# Shaping a minibinder against thrombopoietin

Thrombopoietin is a cytokine best known for regulating platelet production in mammals. Our target comes from a percomorph fish and may represent one domain of the protein. The site is mostly helical, with an adjoining loop, and mixes hydrophobic, polar and charged side chains.

Target sequence: MALSRLLLLCMVASEVWDAETKPIDFVCNRAARRAMNVVAELESALSECSGLMTLSSPIQLPCPELHIASWESKSHQEQRGDIVASLKLLIEGVKVLKVLNLPTCGSSLLQRLEHNISNYMLIVTHLQLSGPVVSPSLSCVPRFTNSASTFLLKYNQLLIGKLERFMINLEDRCTAQ

Starting binder, 79 residues: NSDDEENERIAAIIRAIRQLISEIKRENPSLSIEELRSLLDIIMDLFSAAFPDNTKLRLAIVHLYAEERVRLMEAKAAQ

Co-folded model of the target and the binder:
Amino acid sequence: MALSRLLLLCMVASEVWDAETKPIDFVCNRAARRAMNVVAELESALSECSGLMTLSSPIQLPCPELHIASWESKSHQEQRGDIVASLKLLIEGVKVLKVLNLPTCGSSLLQRLEHNISNYMLIVTHLQLSGPVVSPSLSCVPRFTNSASTFLLKYNQLLIGKLERFMINLEDRCTAQ
Amino acid sequence: NSDDEENERIAAIIRAIRQLISEIKRENPSLSIEELRSLLDIIMDLFSAAFPDNTKLRLAIVHLYAEERVRLMEAKAAQ
């Protein structure tokens, strides 16, 4: 009886299988995008690590400020190039933060932050976009900070601004089915 | 074909991860939502590290991560 029930379940499962996950699935799911943003959780946890509040080594900031008219005049490829350049700077910034030798806290939180940034990078770089490919480039001269709080603020600004606007602009591809 | 076989392997890995998460929740009902989030992060890191060069699998893992975080956020809001 148990073996026959297992075989029946396997047969049903084999006939109902999920389609391949694609980067467009994150464009079409606003709840998932919001759930992936861990900045508030990490900022709260990192504030308890006093050694990270003021940095001994400066880190470069991305250019997250969204100027709607300028942004909407860019192609999707140009918008992706800006976002990817910003995410690369953020990953390098986390690597600098990880070089800080903190004996009691921060290391697991910085690893989670790096993975979070890398997840957005993975999605953005694998989206299929029409038009000429644009090499990643920043829209500004990068500034520096000695504040982990400012670093996290700029990361969140990128996520809720340029990145979210970029994803919303692609949502017309979601209802074609 | 080989794409269908790869997709089946990815689906099996994703099912195994969902089963692991479900078993941990069942065997540890006193875990807080914050502890479950931390455990989810650890599990997703381990599976991502095990298959670093598989873009399809990494996207599926990120999608599972996002779905499970949505469920945890909804559970916290219901409290």

The binder initially meets the site through helices 2 and 3. Structures and outcomes are all computed, not measured: each substitution is judged by how a predicted complex fares. Every round modifies the template, meaning the best design so far, and is compared with it.

## Helix 3 and the polar face of helix 2

Round 1 makes L59P, and predicted affinity is far lower. Binder Leu59, in helix 3, rests against target Pro23, Leu122 and Ile123; with proline, the binder cannot be placed reliably. Proline probably both distorts the helix and withdraws hydrophobic surface.

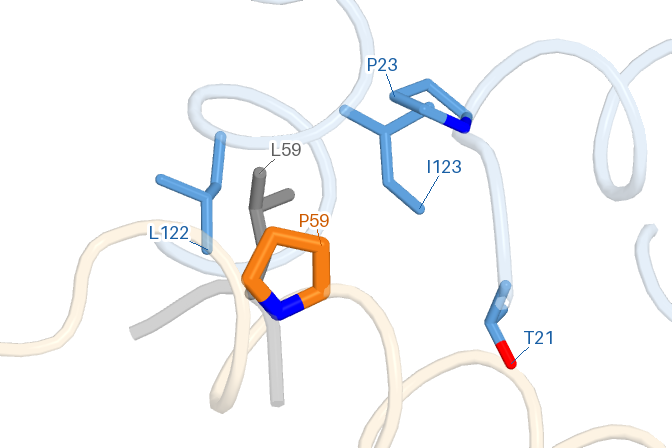
L59P near target Pro23, Leu122 and Ile123, with the old side chain gray, the new one orange and target residues blue. Here and below, any dashes link polar atoms that lie close in one sampled model; the description keeps to bonds found in a majority of the models.

Round 2 pairs D45E with H63N, and the modelled interface improves. The longer binder Glu45 stays against target His115 but moves its hydrogen bond to Gln111. Binder Asn63 keeps target Thr21 and lets go of Phe26. Either substitution could be responsible, and both enter the template.

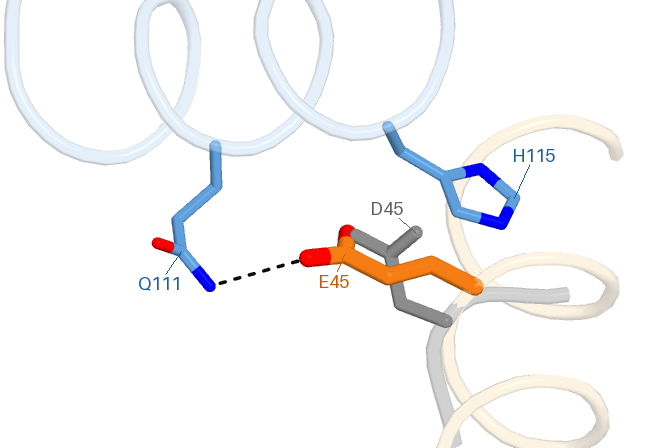
D45E beside target Gln111 and His115.

With R15F and D41L in round 3, the modelled interface deteriorates sharply. Binder Asp41 forms a salt bridge with target Arg112, which leucine gives up for contact with His115 as the binder repositions. Binder position 15 has no stable contact before or after, so the lost polar pairing is the likelier cause.

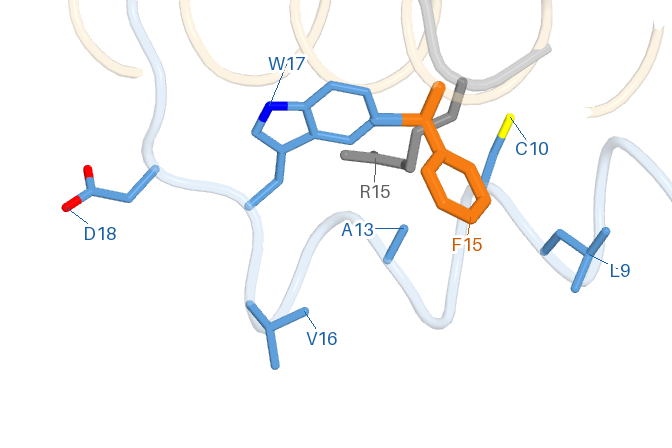
R15F with target Leu9, Ala13, Val16 and Trp17.

Round 4 combines A16M, D41H and K56S, giving much lower predicted affinity. Binder His41 touches target Arg112 and His115 without a salt bridge. Binder Ser56 only grazes target Glu20, where lysine rested, and binder Met16 loses a faint contact with target Leu9. The binder also moves, separating its Arg37 from target Glu41, so weaker charge pairing may contribute.

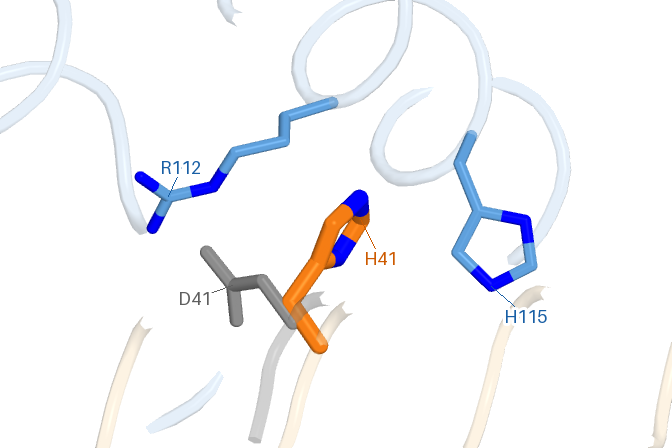
D41H beside target Arg112 and His115.

Round 5 introduces M44H and A66L, and predicted affinity is lower. Binder His44 gains a hydrogen bond to target Asn119, and binder Leu66 adds target Phe26 and Ala35 to its neighbours. However, binder Asp41 and Arg69 lose their close fit against target Arg112 and Ala35, respectively. New contacts may come at the expense of existing ones.

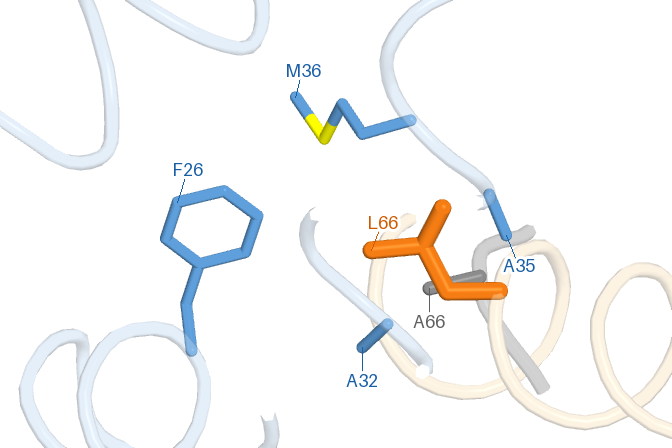
A66L among target Phe26, Ala32, Ala35 and Met36.

## Along helix 3

After L59F and R69W in round 6, the modelled interface deteriorates severely, leaving no dependable binding geometry. In the template, binder Arg69 hydrogen-bonds to the backbone of target Ala35 and pairs with target Glu41. Tryptophan cannot supply that charge, while phenylalanine may crowd the space around binder position 59.

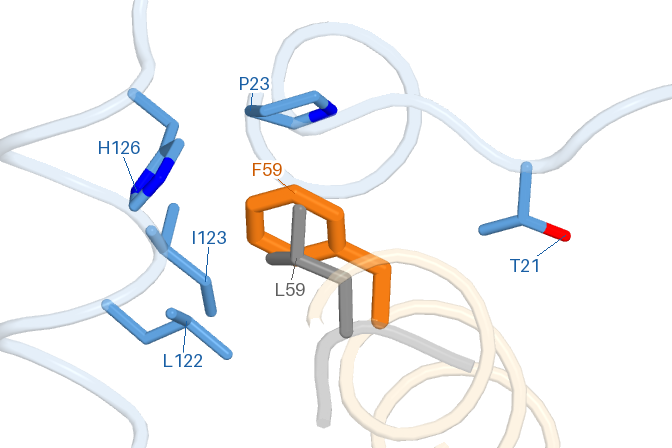
L59F near target Pro23, Leu122 and Ile123.

Round 7 tests S48L with R69M, and predicted affinity is far lower. The binder's placement becomes uncertain. Leucine cannot make the hydrogen bond from binder Ser48 to target His115, nor can methionine reproduce the polar bonds of binder Arg69. Two rounds now implicate that arginine, though neither isolates it.

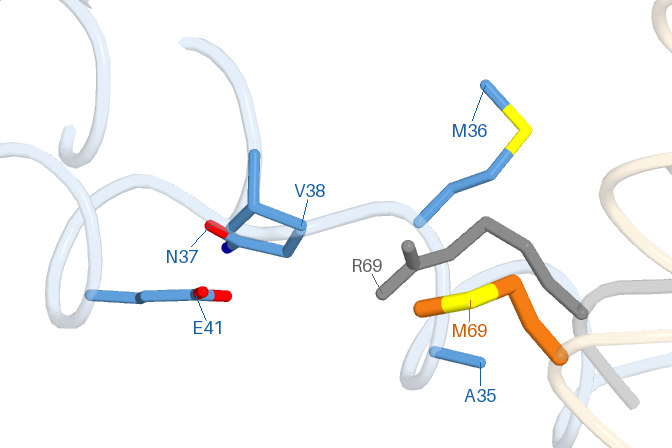
R69M near target Ala35, Met36 and Glu41.

## Helix 1 and binder position 45

Round 8 brings Q19I and the reversion E45D, with predicted affinity essentially unchanged. Binder position 19 stays free of the target, while binder Asp45 keeps the hydrogen bond to target Gln111 but leaves His115. The binder resettles, and gains and losses along helix 3 may cancel. The template retains Glu45.

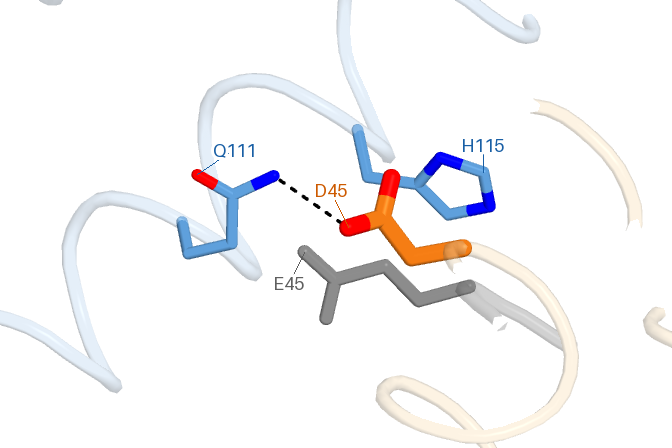
E45D beside target Gln111 and His115.

R26L, in round 9, leaves the modelled interface about as good as before. Neither side chain engages the target consistently from this helix 1 position, which probably explains the tolerance. The substitution is not kept.

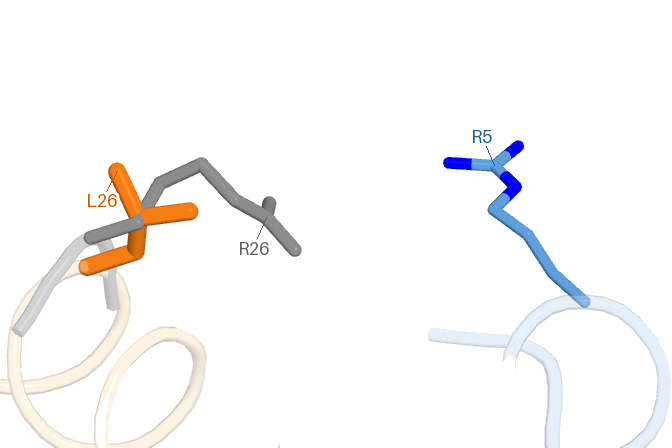
R26L with target Arg5.

## Helix 3 opposite target Phe26 and His126

Round 10 combines E45G, V62F and N63D, and the modelled interface deteriorates greatly. No trustworthy complex emerges. Glycine removes the binder side chain that reaches target Gln111, phenylalanine may overfill the space beside target Phe26 and Asn119, and aspartate may repel target Asp25. Their effects cannot be separated.

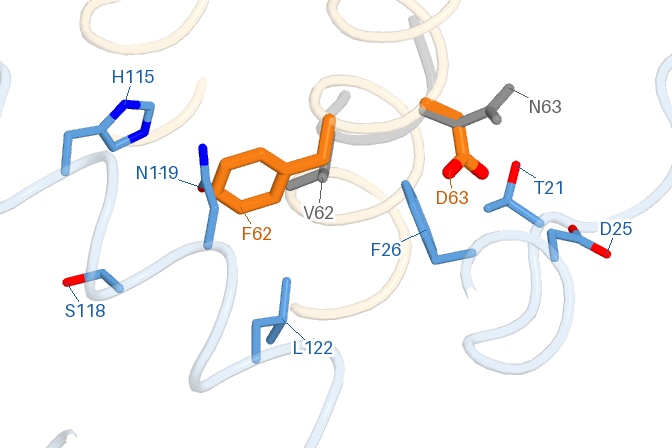
V62F and N63D laid onto the template's pose, near target Asp25, Phe26 and Asn119.

In round 11, S30N and N63F leave predicted affinity about level. Binder position 30 lies in a loop without lasting target contact. Binder Phe63 extends from target Thr21 to Asp25 and Phe26 as the binder shifts, but the extra contact brings no net benefit, and the template stands.

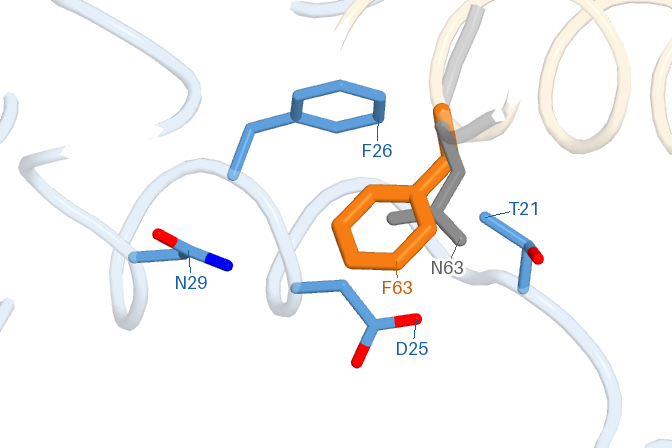
N63F beside target Thr21, Asp25 and Phe26.

Round 12 makes T55V alone, and predicted affinity is higher. Both binder side chains lie against target His126, so the contacts do not explain the gain. Replacing a hydroxyl with a methyl may give the ring a better nonpolar partner. Val55 joins the template.

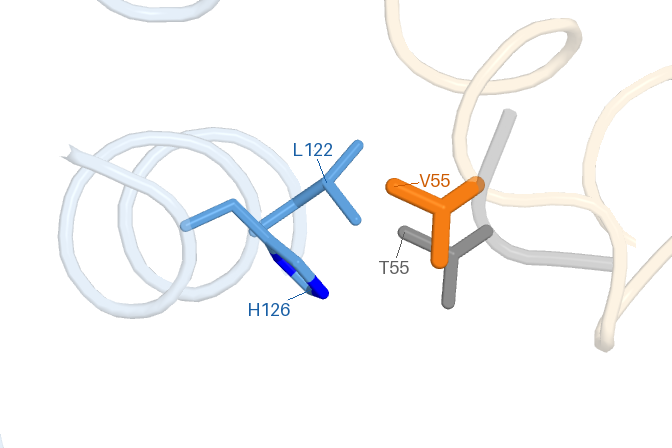
T55V near target Leu122 and His126.

D41S and L59D in round 13 give far lower predicted affinity, with no reliable docking. Serine forfeits the salt bridge to target Arg112. Aspartate puts a charge where binder Leu59 meets target Pro23 and Leu122, probably at a high cost in lost hydration.

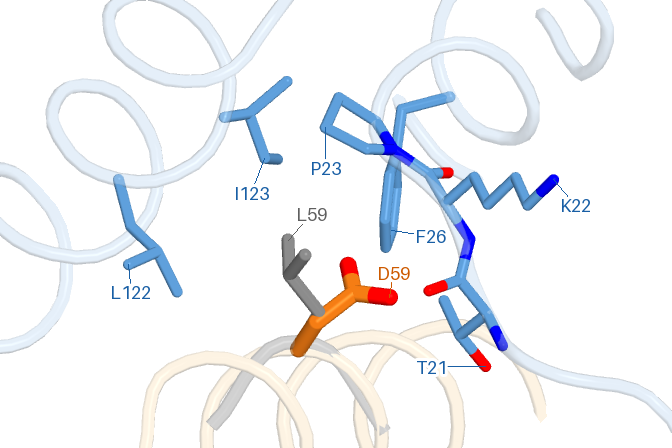
L59D laid onto the template's pose, near target Pro23, Leu122 and Ile123.

## The edges of the interface

Round 14 tries R15T, S38G and V70D, and the modelled interface deteriorates markedly. The first two remove glancing contacts with target Trp17 and Arg112, and glycine may loosen helix 2. Binder Asp70 trades contact with target Ala31 for a salt bridge to Arg34. Meanwhile, binder Arg69 approaches the similarly charged target Arg112, and binder Ala66 leaves target Met36. These costs may outweigh the new bridge.

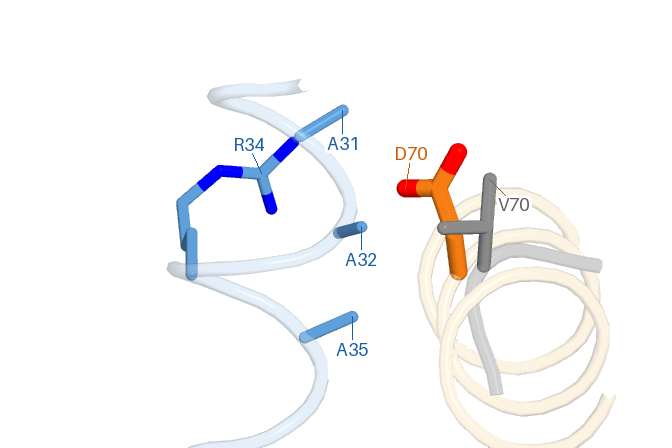
V70D near target Ala31, Arg34 and Ala35.

With R15H, I17F and N63L in round 15, predicted affinity is much lower. Binder His15 meets target Ser14, and binder Leu63 spans target Thr21, Asp25 and Phe26, as the tolerated phenylalanine did. Binder Phe17 has no regular target partner but might disturb the fold. The binder moves, and the cause remains unclear.

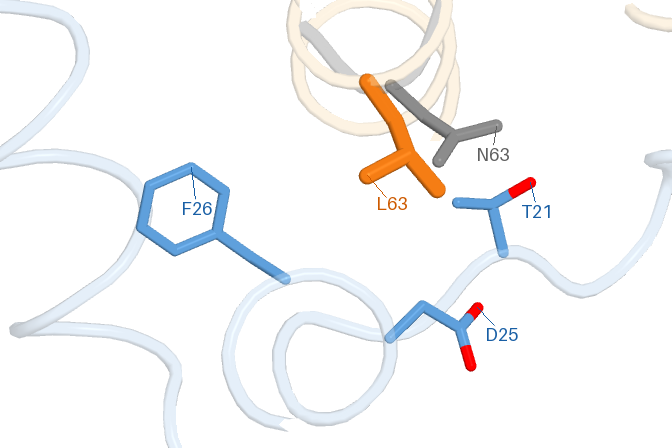
N63L beside target Thr21, Asp25 and Phe26.

## The centre of the interface

Round 16 makes Y65E, and predicted affinity holds steady. Binder Tyr65 only brushes target Val38 and Asn119, whereas glutamate lies against Met36 and hydrogen-bonds to His115 and Asn119. Binder Val62 exchanges target Phe26 and Met36 for Ile123, perhaps offsetting those bonds. The template is unchanged.

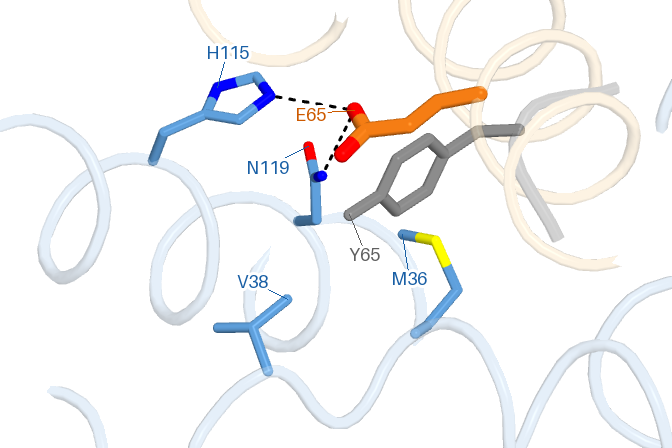
Y65E among target Met36, Val38, His115 and Asn119.

Round 17 combines D41N, L59I and Y65E, and the modelled interface improves. Binder Asn41 stays against target Arg112 and replaces the salt bridge with a hydrogen bond to target Glu41, plausibly avoiding repulsion between two acids. Binder Ile59 keeps target Pro23 and Leu122 while trading Thr21 for Lys22 and His126. Binder Glu65 repeats its round 16 contacts. Since Y65E alone is neutral, the gain appears to need at least one of its companions. All three are kept.

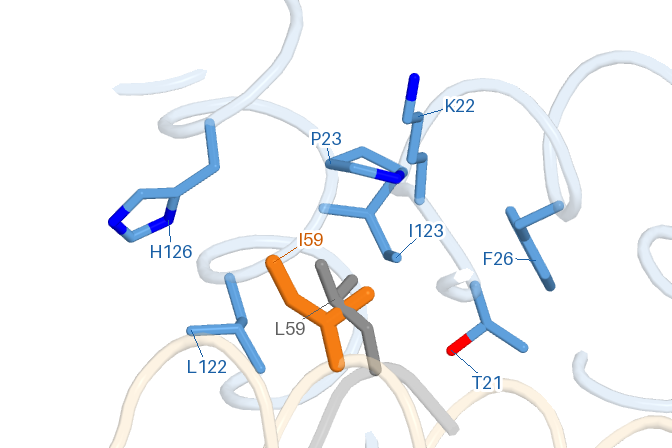
L59I among target Lys22, Pro23, Leu122 and His126.

## The whole interface

The round 17 design is the best overall, with far higher predicted affinity than the start and a confidently modelled interface. It carries D41N, D45E, T55V, L59I, H63N and Y65E.

Final binder: NSDDEENERIAAIIRAIRQLISEIKRENPSLSIEELRSLLNIIMELFSAAFPDNVKLRIAIVNLEAEERVRLMEAKAAQ

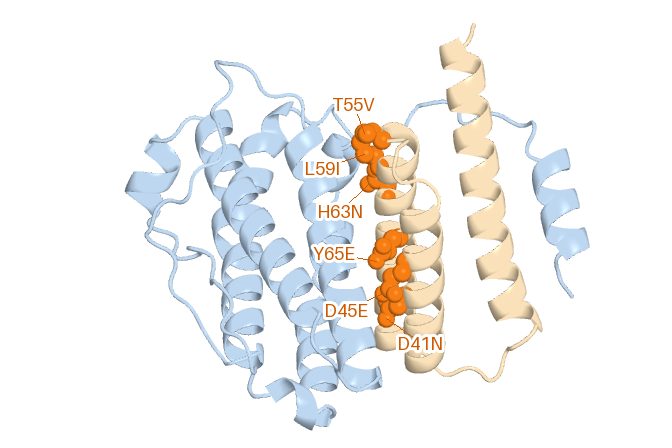
The final complex, with the target pale blue, the binder pale orange and side chains that differ from the start as orange spheres.

The predictions favor a binder whose helix 3 presents compact hydrophobic side chains: Val55 against target His126, isoleucine or leucine at 59 against target Pro23 and Leu122, and Val62, Ala66 and Val70 farther along. Only Val55 has its benefit isolated by a single substitution. Helix 1 adds contacts near the target's N-terminus, including Trp17.

Alongside this strip, the predictions favor matched polar groups. Binder Arg37 and Arg69 pair with target Glu41, asparagine or aspartate at binder position 41 faces target Arg112, and an acidic residue at binder position 45 lies near target Gln111 and His115. Positions 63 and 65 accept either polar or aromatic side chains.

Avoid proline at 59. On the weaker evidence of combined substitutions, also avoid charge at 59 or 70, extra bulk at 59, 62 or 66, and removing Arg69. In these models, added contacts alone are no guarantee of higher predicted affinity.